Target sequence: MVDIEQMQIKLKTQIGEKLFFHCNNTMNTAKELALFYGVDTEQASIAGLLHDCGKLKNIGSLEHAALGSKLANTEYNIEDKEILDAILYHTTGRKNMTMLEKIIYISDKIEPNRHYYGVAELRKLVYNDIDYAIIKSLENTFSYLKSKDIEIDKQSIDTLEYLKCNK

Starting binder sequence: MKVEVFIEENKVIVIVGDYKITLEKKGDKIFGSVLDLDIGLEDPWPMDVEDAKNPKKIQALKEGYKDTPEKFEYIKEMIKILLSR

Modelled complex:
């Protein structure tokens, strides 16, 4: 179960081809960033691949990240807490993220099959300043949620404030 | 392929294939999203209305839709509708 190819086969059967395509793209994006930033590429590959393994139909954003971390442990035998935390916090971030956690957070947003205004700029920015890429991503998300009168999770607010204060 | 279009005073929705594109003008911003109805993955984005009036900025949207150029064309037309109001 540590074999990435076997993880890919299992994941594809569990979440289907379309969501798997996103997860696999996230894995490859995370691997490239990990190589650039000097982070363990196996950790980044596993965390990226499994980050959405808990994404069930109609599940909430916080719930799927927590379920995904649990399933990565129980179904994929991942015991590495750094990987499990990168999955757990991939939707909101947290205060004082590790580089692995930052990589997984932003890889989810910029993998090649994501299509939105500004994504091309984020893909460039992440190789200059990953913290500013995350800040810009959070600010865009907050602006969108506010436009829909959706309450913003406190942990996401804490992430943004921490990143801005510790630049 | 069936295309459903819903036009309101400050909002345009296009449903086509497995995705729902929503653009909504609120104040000085246009809030867009592309939602994959099959897997629930959503790509939201804000854009300044002034940027939406700039053809260079609109053409820059194309870079995010190279694999799905029809999405770009829908979004371009939806912006024209919102700005004509």

The target is a symmetrical bis(5'-nucleosyl)-tetraphosphatase from Bacillota, and the binder is an 85-residue minibinder. The site on the target includes a helical patch at K18, L19 and H22, a loop from P112 to Y117, and a helix face bearing N140, T141, S143, Y144 and S147. All structures and shifts in binding described here are computed, and none has been checked by experiment.

Each mutant is compared with the baseline, the best design up to that point. Mutations are always in the binder.

## Mutant 1: P44F

Binder P44, in strand 5, rests against target Y144. With phenylalanine here the design is predicted to bind better, and it becomes the baseline.

F44 reaches target T141 as well as Y144, and neighbouring binder D43 gains a hydrogen bond to the backbone of target H115. A larger hydrophobic side chain probably covers the helix face better, and removing proline may also relax the strand.

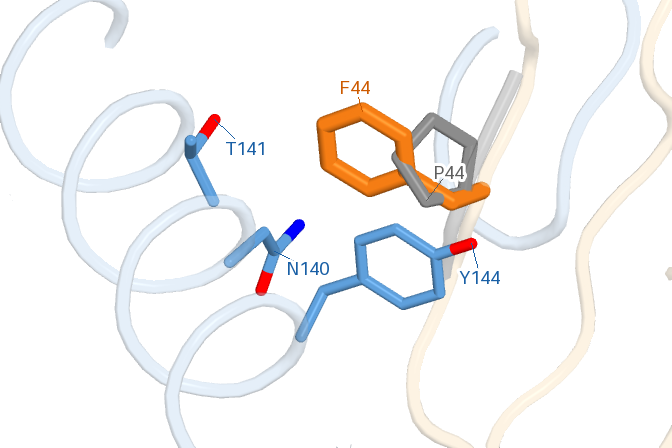
P44F beside target N140, T141 and Y144, with the old side chain in gray, the new one in orange and target residues in blue. Here and below, any dashes link polar atoms that lie close in one sampled model; a bond that most other predictions lack is treated as absent in the text.

## Mutant 2: G32V/E42W/Y65V

Binder G32, in strand 4, grazes target Y144. E42, in strand 5, hydrogen-bonds to that tyrosine and, through its backbone, to target R114. Y65, in helix 2, lies against target H115 and bonds to its backbone. Predicted binding is much weaker, so the baseline stays.

W42 touches target Y144 and L145 but loses the bond to Y144, while V65 only skims the target loop. Binder D43, P46 and M47 also lose packing, which suggests a disturbance along strand 5 that cannot be assigned to any one mutation.

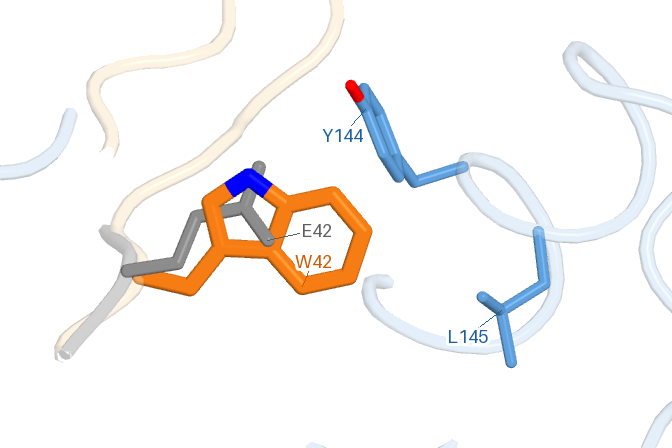
E42W with target Y144 and L145.

## Mutant 3: S33F/T68H

Binder S33, in strand 4, touches and hydrogen-bonds to target Y144, while loop residue T68 brushes target H115. The pair is expected to hurt badly and is dropped.

H68 bonds to target N113 and leans on H115. F33 still touches target Y144 but cannot hydrogen-bond to it, and binder E42 loses contact with that tyrosine. Binder K11 also comes near the like-charged target K148. Crowding around Y144 is a plausible cause, though neither mutation is tested alone.

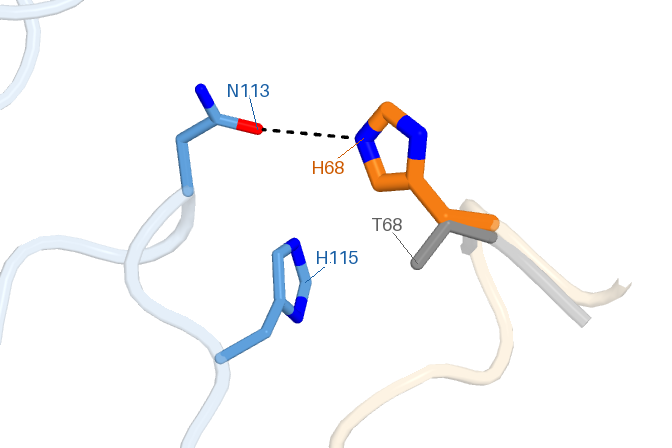
T68H with target N113 and H115.

## Mutant 4: I39L/Y65R

Binder I39 sits in a loop against target K18 and L19, and Y65 engages target H115. This mutant is predicted to bind worse and is not kept.

L39 and R65 preserve those contacts, and the binder even adds packing on target K55 and Y117. The contacts do not explain the decline.

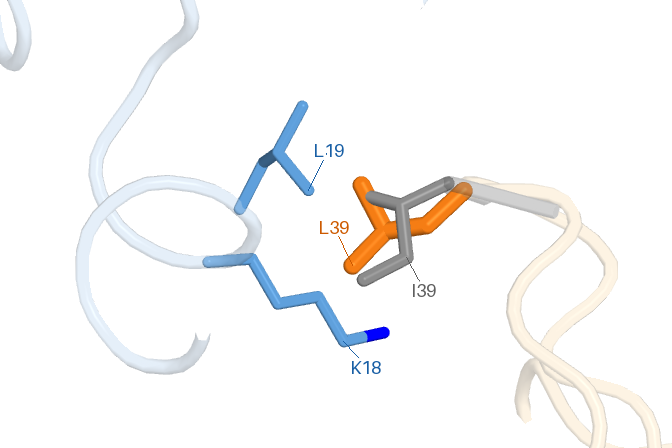
I39L with target K18 and L19.

## Mutant 5: F31T/I39N

Binder F31, in strand 4, spans target S143, Y144 and S147, while I39 covers target K18 and L19. The combination is predicted to be very damaging, and the baseline stands.

T31 reaches only target S147, and N39 makes just glancing contact. Both mutations trade hydrophobic surface for a polar group, so lost packing at either patch could be responsible.

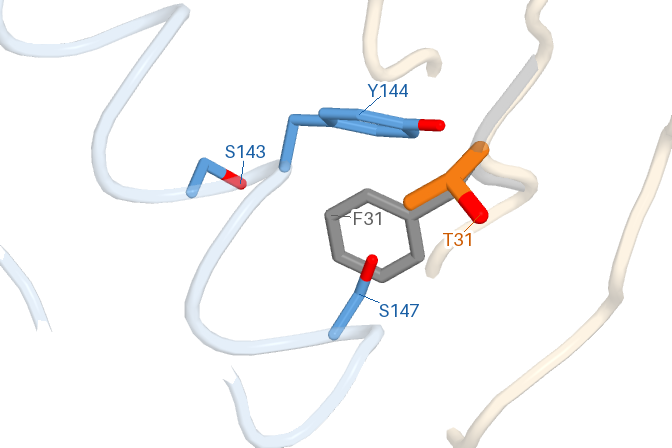
F31T with target S143, Y144 and S147.

## Mutant 6: D43N/G64A/T68F

Binder D43 lies along target R114, H115 and Y116, with a salt bridge to R114. The backbone of G64, in helix 2, bonds to target H115, which T68 hardly reaches. Predicted binding is stronger, and all three mutations enter the baseline.

N43 gives up the salt bridge but keeps the packing and the bond to the H115 backbone. A64 loses the bond that glycine made. F68 settles against target N113 and H115, and binder K71 gains a hydrogen bond to H115. Better coverage of the target loop may outweigh the lost polar contacts, but the credit belongs to the set.

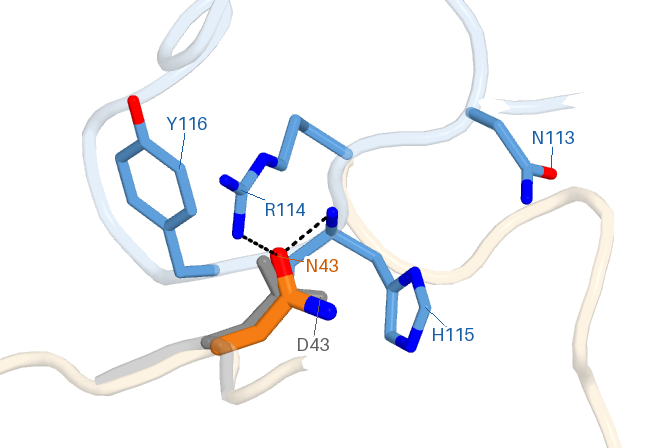
D43N with target N113, R114, H115 and Y116.

## Mutant 7: E42Y

The side chain of binder E42 touches and bonds to target Y144, while its backbone bonds to target R114. Tyrosine is expected to hurt, so glutamate stays.

Y42 retains only the backbone bond. Together with the mutant containing E42W, this suggests that a bulky aromatic ring fits poorly here.

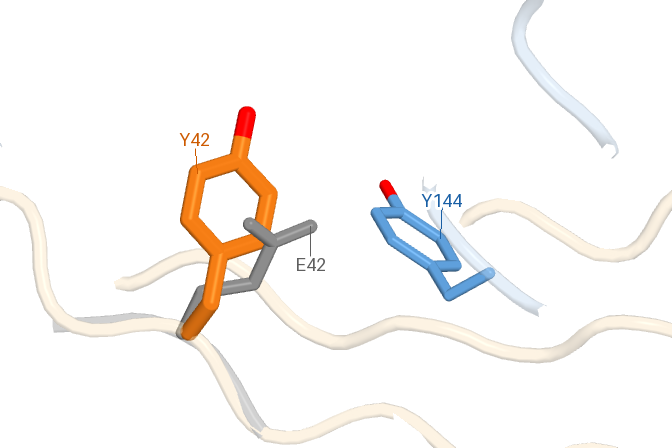
E42Y with target Y144.

## Mutant 8: D38E

Binder D38, in a loop, forms a salt bridge with target K18. Lengthening it is predicted to be harmless but brings no gain, and the baseline keeps D38.

E38 makes the same bridge, probably because the flexible lysine can meet an acid of either length.

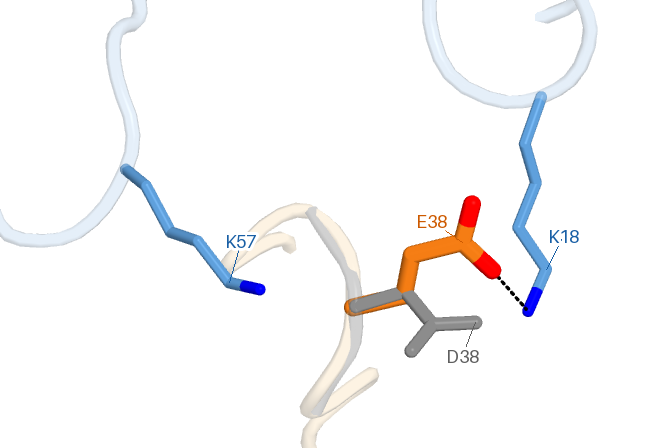
D38E with target K18 and K57.

## Mutant 9: Y65Q/K71H

Binder Y65 bonds to the backbone of target H115, and K71, in helix 3, also bonds to that histidine. Predicted binding is about the same, and neither mutation is adopted.

Q65 reproduces the tyrosine's contacts, whereas H71 has no lasting contact. Binder A60 and A64 gain packing on target Y117 and Y116, respectively, and binder D51 loses a bond to Y117. These changes may cancel, and the K71 bond appears dispensable.

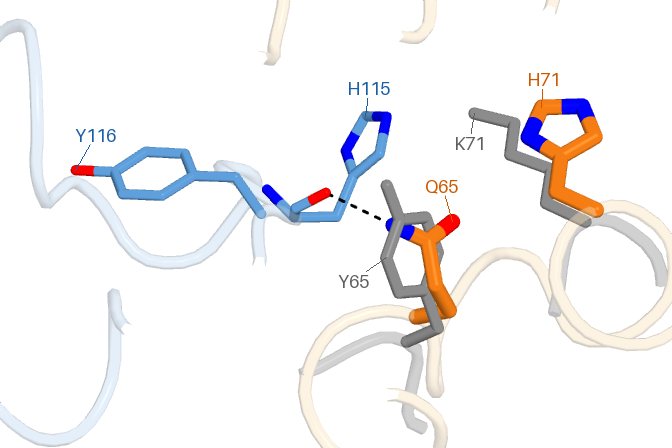
Y65Q/K71H with target H115 and Y116.

## Mutant 10: S33F/I39V/Y65R

These positions span the site: binder S33 meets target Y144, I39 meets target K18 and L19, and Y65 meets target H115. The mutant is predicted to bind far worse and is discarded.

The binder cannot be placed reliably on the target, so its new contacts are unknown. S33F and Y65R each appear in an earlier unfavorable mutant, but neither is isolated.

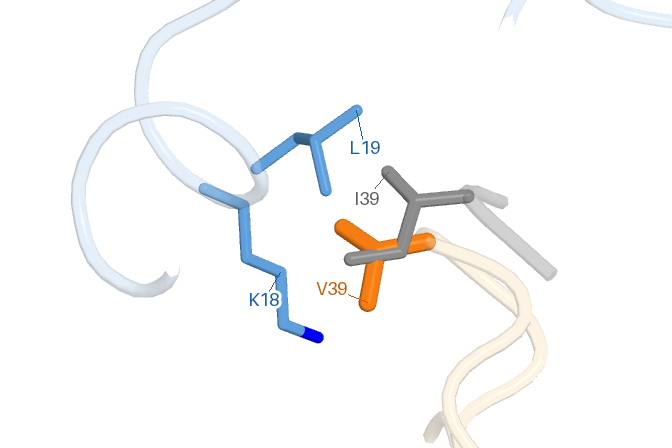
I39V with target K18 and L19.

## Mutant 11: G32V/N43W

Binder G32 lies at the edge of target Y144, while N43 follows target R114 to Y116 and bonds to the H115 backbone. The pair is predicted to be highly damaging and is left behind.

V32 makes no stable contact. W43 loses target H115, as does binder K71, while binder W45 gains contacts with target Y117, G118 and L122. Tryptophan may shift the strand along the target loop. However, both mutants containing G32V fare badly, so valine may also be at fault.

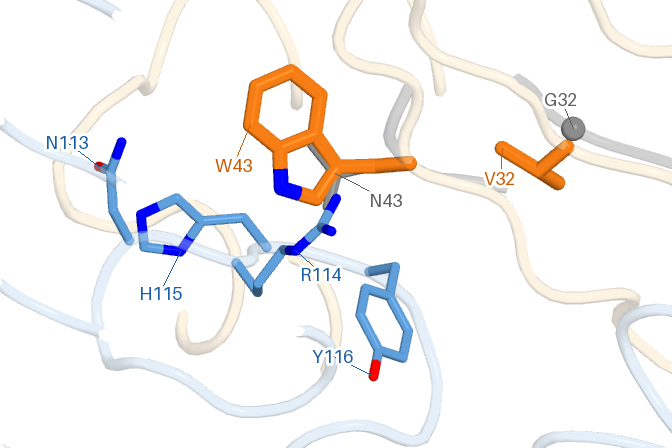
G32V/N43W with target N113, R114, H115 and Y116.

## Mutant 12: F31L

The ring of binder F31 lies across target S143, Y144 and S147. With leucine, predicted binding is much weaker, so F31 remains.

L31 touches only target S147, as T31 did, and the bonds from binder S33 to target Y144 and from binder K71 to target H115 disappear. This single mutation suggests that hydrophobicity is not enough, and that the helix face needs the reach of a broad, flat ring.

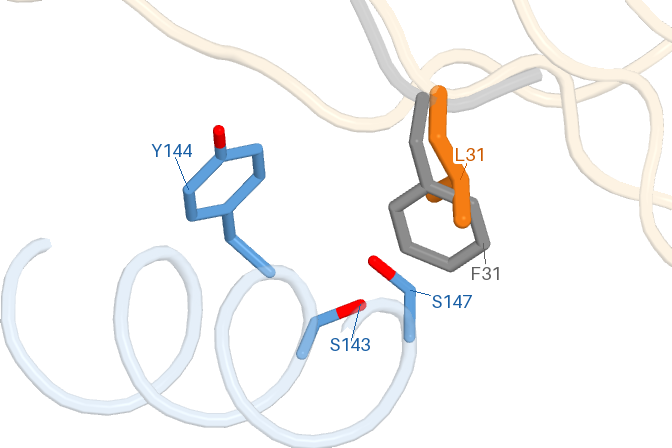
F31L with target S143, Y144 and S147.

## Mutant 13: A60E/Y65F

In binder helix 2, A60 lightly touches target Y117, and Y65 rests on target H115 and bonds to its backbone. The pair is predicted to be advantageous and joins the baseline.

F65 loses the hydrogen bond but contacts target Y116 as well as H115. E60 remains marginal, while binder K57 gains packing on target Y117. The ring may seat better without its hydroxyl, or E60 may steady the helix near binder K57; the two effects are not separated.

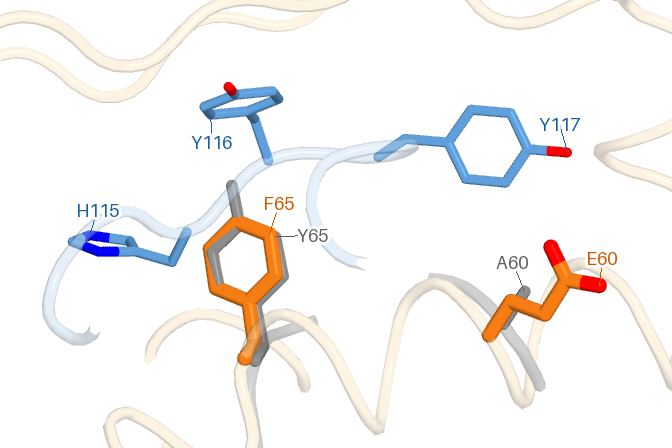
A60E/Y65F with target H115, Y116 and Y117.

## Mutant 14: F44L

Binder F44 sits against target T141 and Y144. Leucine is predicted to be tolerated, without benefit, so the baseline retains F44.

L44 keeps contact with target Y144 but not T141. Binder S33 and E42 lose their bonds to Y144, and binder E24 gains a salt bridge with target K148. Unless that bridge compensates, the lost contacts seem to matter little, and a sizeable hydrophobic residue may suffice here.

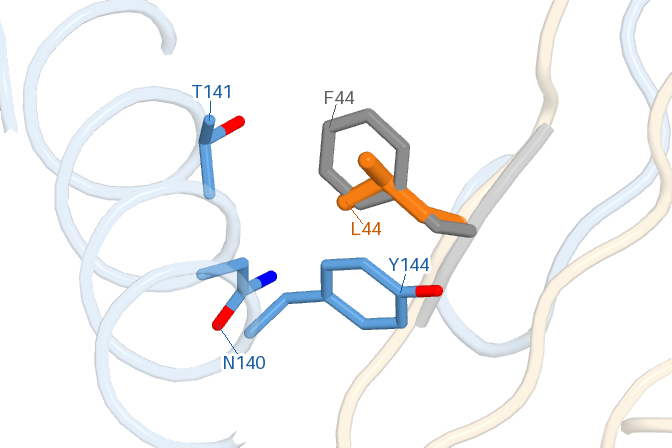
F44L with target N140, T141 and Y144.

## Mutant 15: L37E/F68Y

In the binder's loops, L37 skims target K57 and F68 covers target N113 and H115. Predicted binding is essentially unchanged, and the pair is not carried forward.

E37 finds no steady partner despite the nearby lysine. Y68 keeps the ring contacts and adds a bond to target N113, and the backbone of binder G40 bonds to target K55. These bonds may do little more than replace ones made with water.

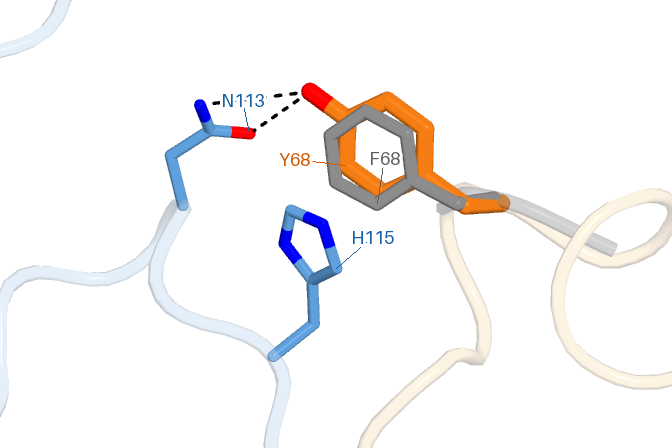
F68Y with target N113 and H115.

## The resulting design

The best design is mutant 13, which carries D43N/P44F/A60E/G64A/Y65F/T68F. It is predicted to bind far better than the starting design, and its interface is modelled with confidence.

Final binder sequence: MKVEVFIEENKVIVIVGDYKITLEKKGDKIFGSVLDLDIGLENFWPMDVEDAKNPKKIQELKEAFKDFPEKFEYIKEMIKILLSR

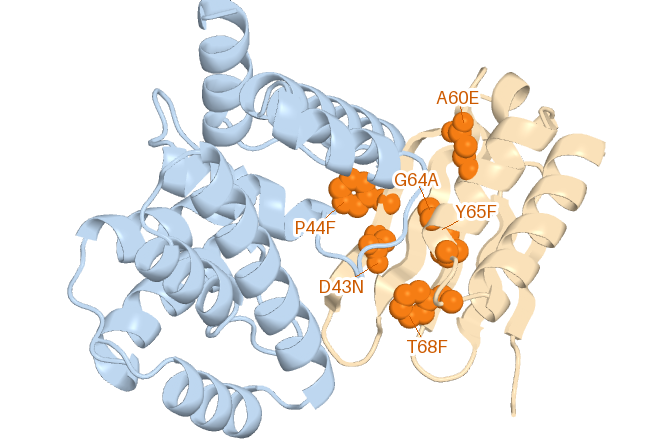
The whole final complex, with the target in pale blue, the binder in pale orange and side chains that differ from the start as orange spheres.

## What this target wants

On the target helix around Y144, the predictions favor broad hydrophobic cover: phenylalanine at binder position 31, where even leucine is very costly, and phenylalanine or leucine at 44. They favor glutamate over an aromatic residue at 42. Binder positions 32 and 33 seem best kept small, though that evidence comes only from combined mutations.

Along target N113 to Y117, the favored designs have a compact polar residue at binder position 43, phenylalanine at 65, and phenylalanine or tyrosine at 68. These preferences also come from combinations, as does the warning against tryptophan at 43 and valine or arginine at 65. Binder W45, M47 and L61 cover target Y117 but are untested.

At target K18, the modelled interface uses binder acids at 18, 36 and 38, with either acid accepted at 38. Isoleucine is the safest choice at 39, since every mutant replacing it is predicted to bind worse, albeit with other mutations present. Overall, the predictions favor preserving well-fitted packing over adding hydrogen bonds or bulk for their own sake.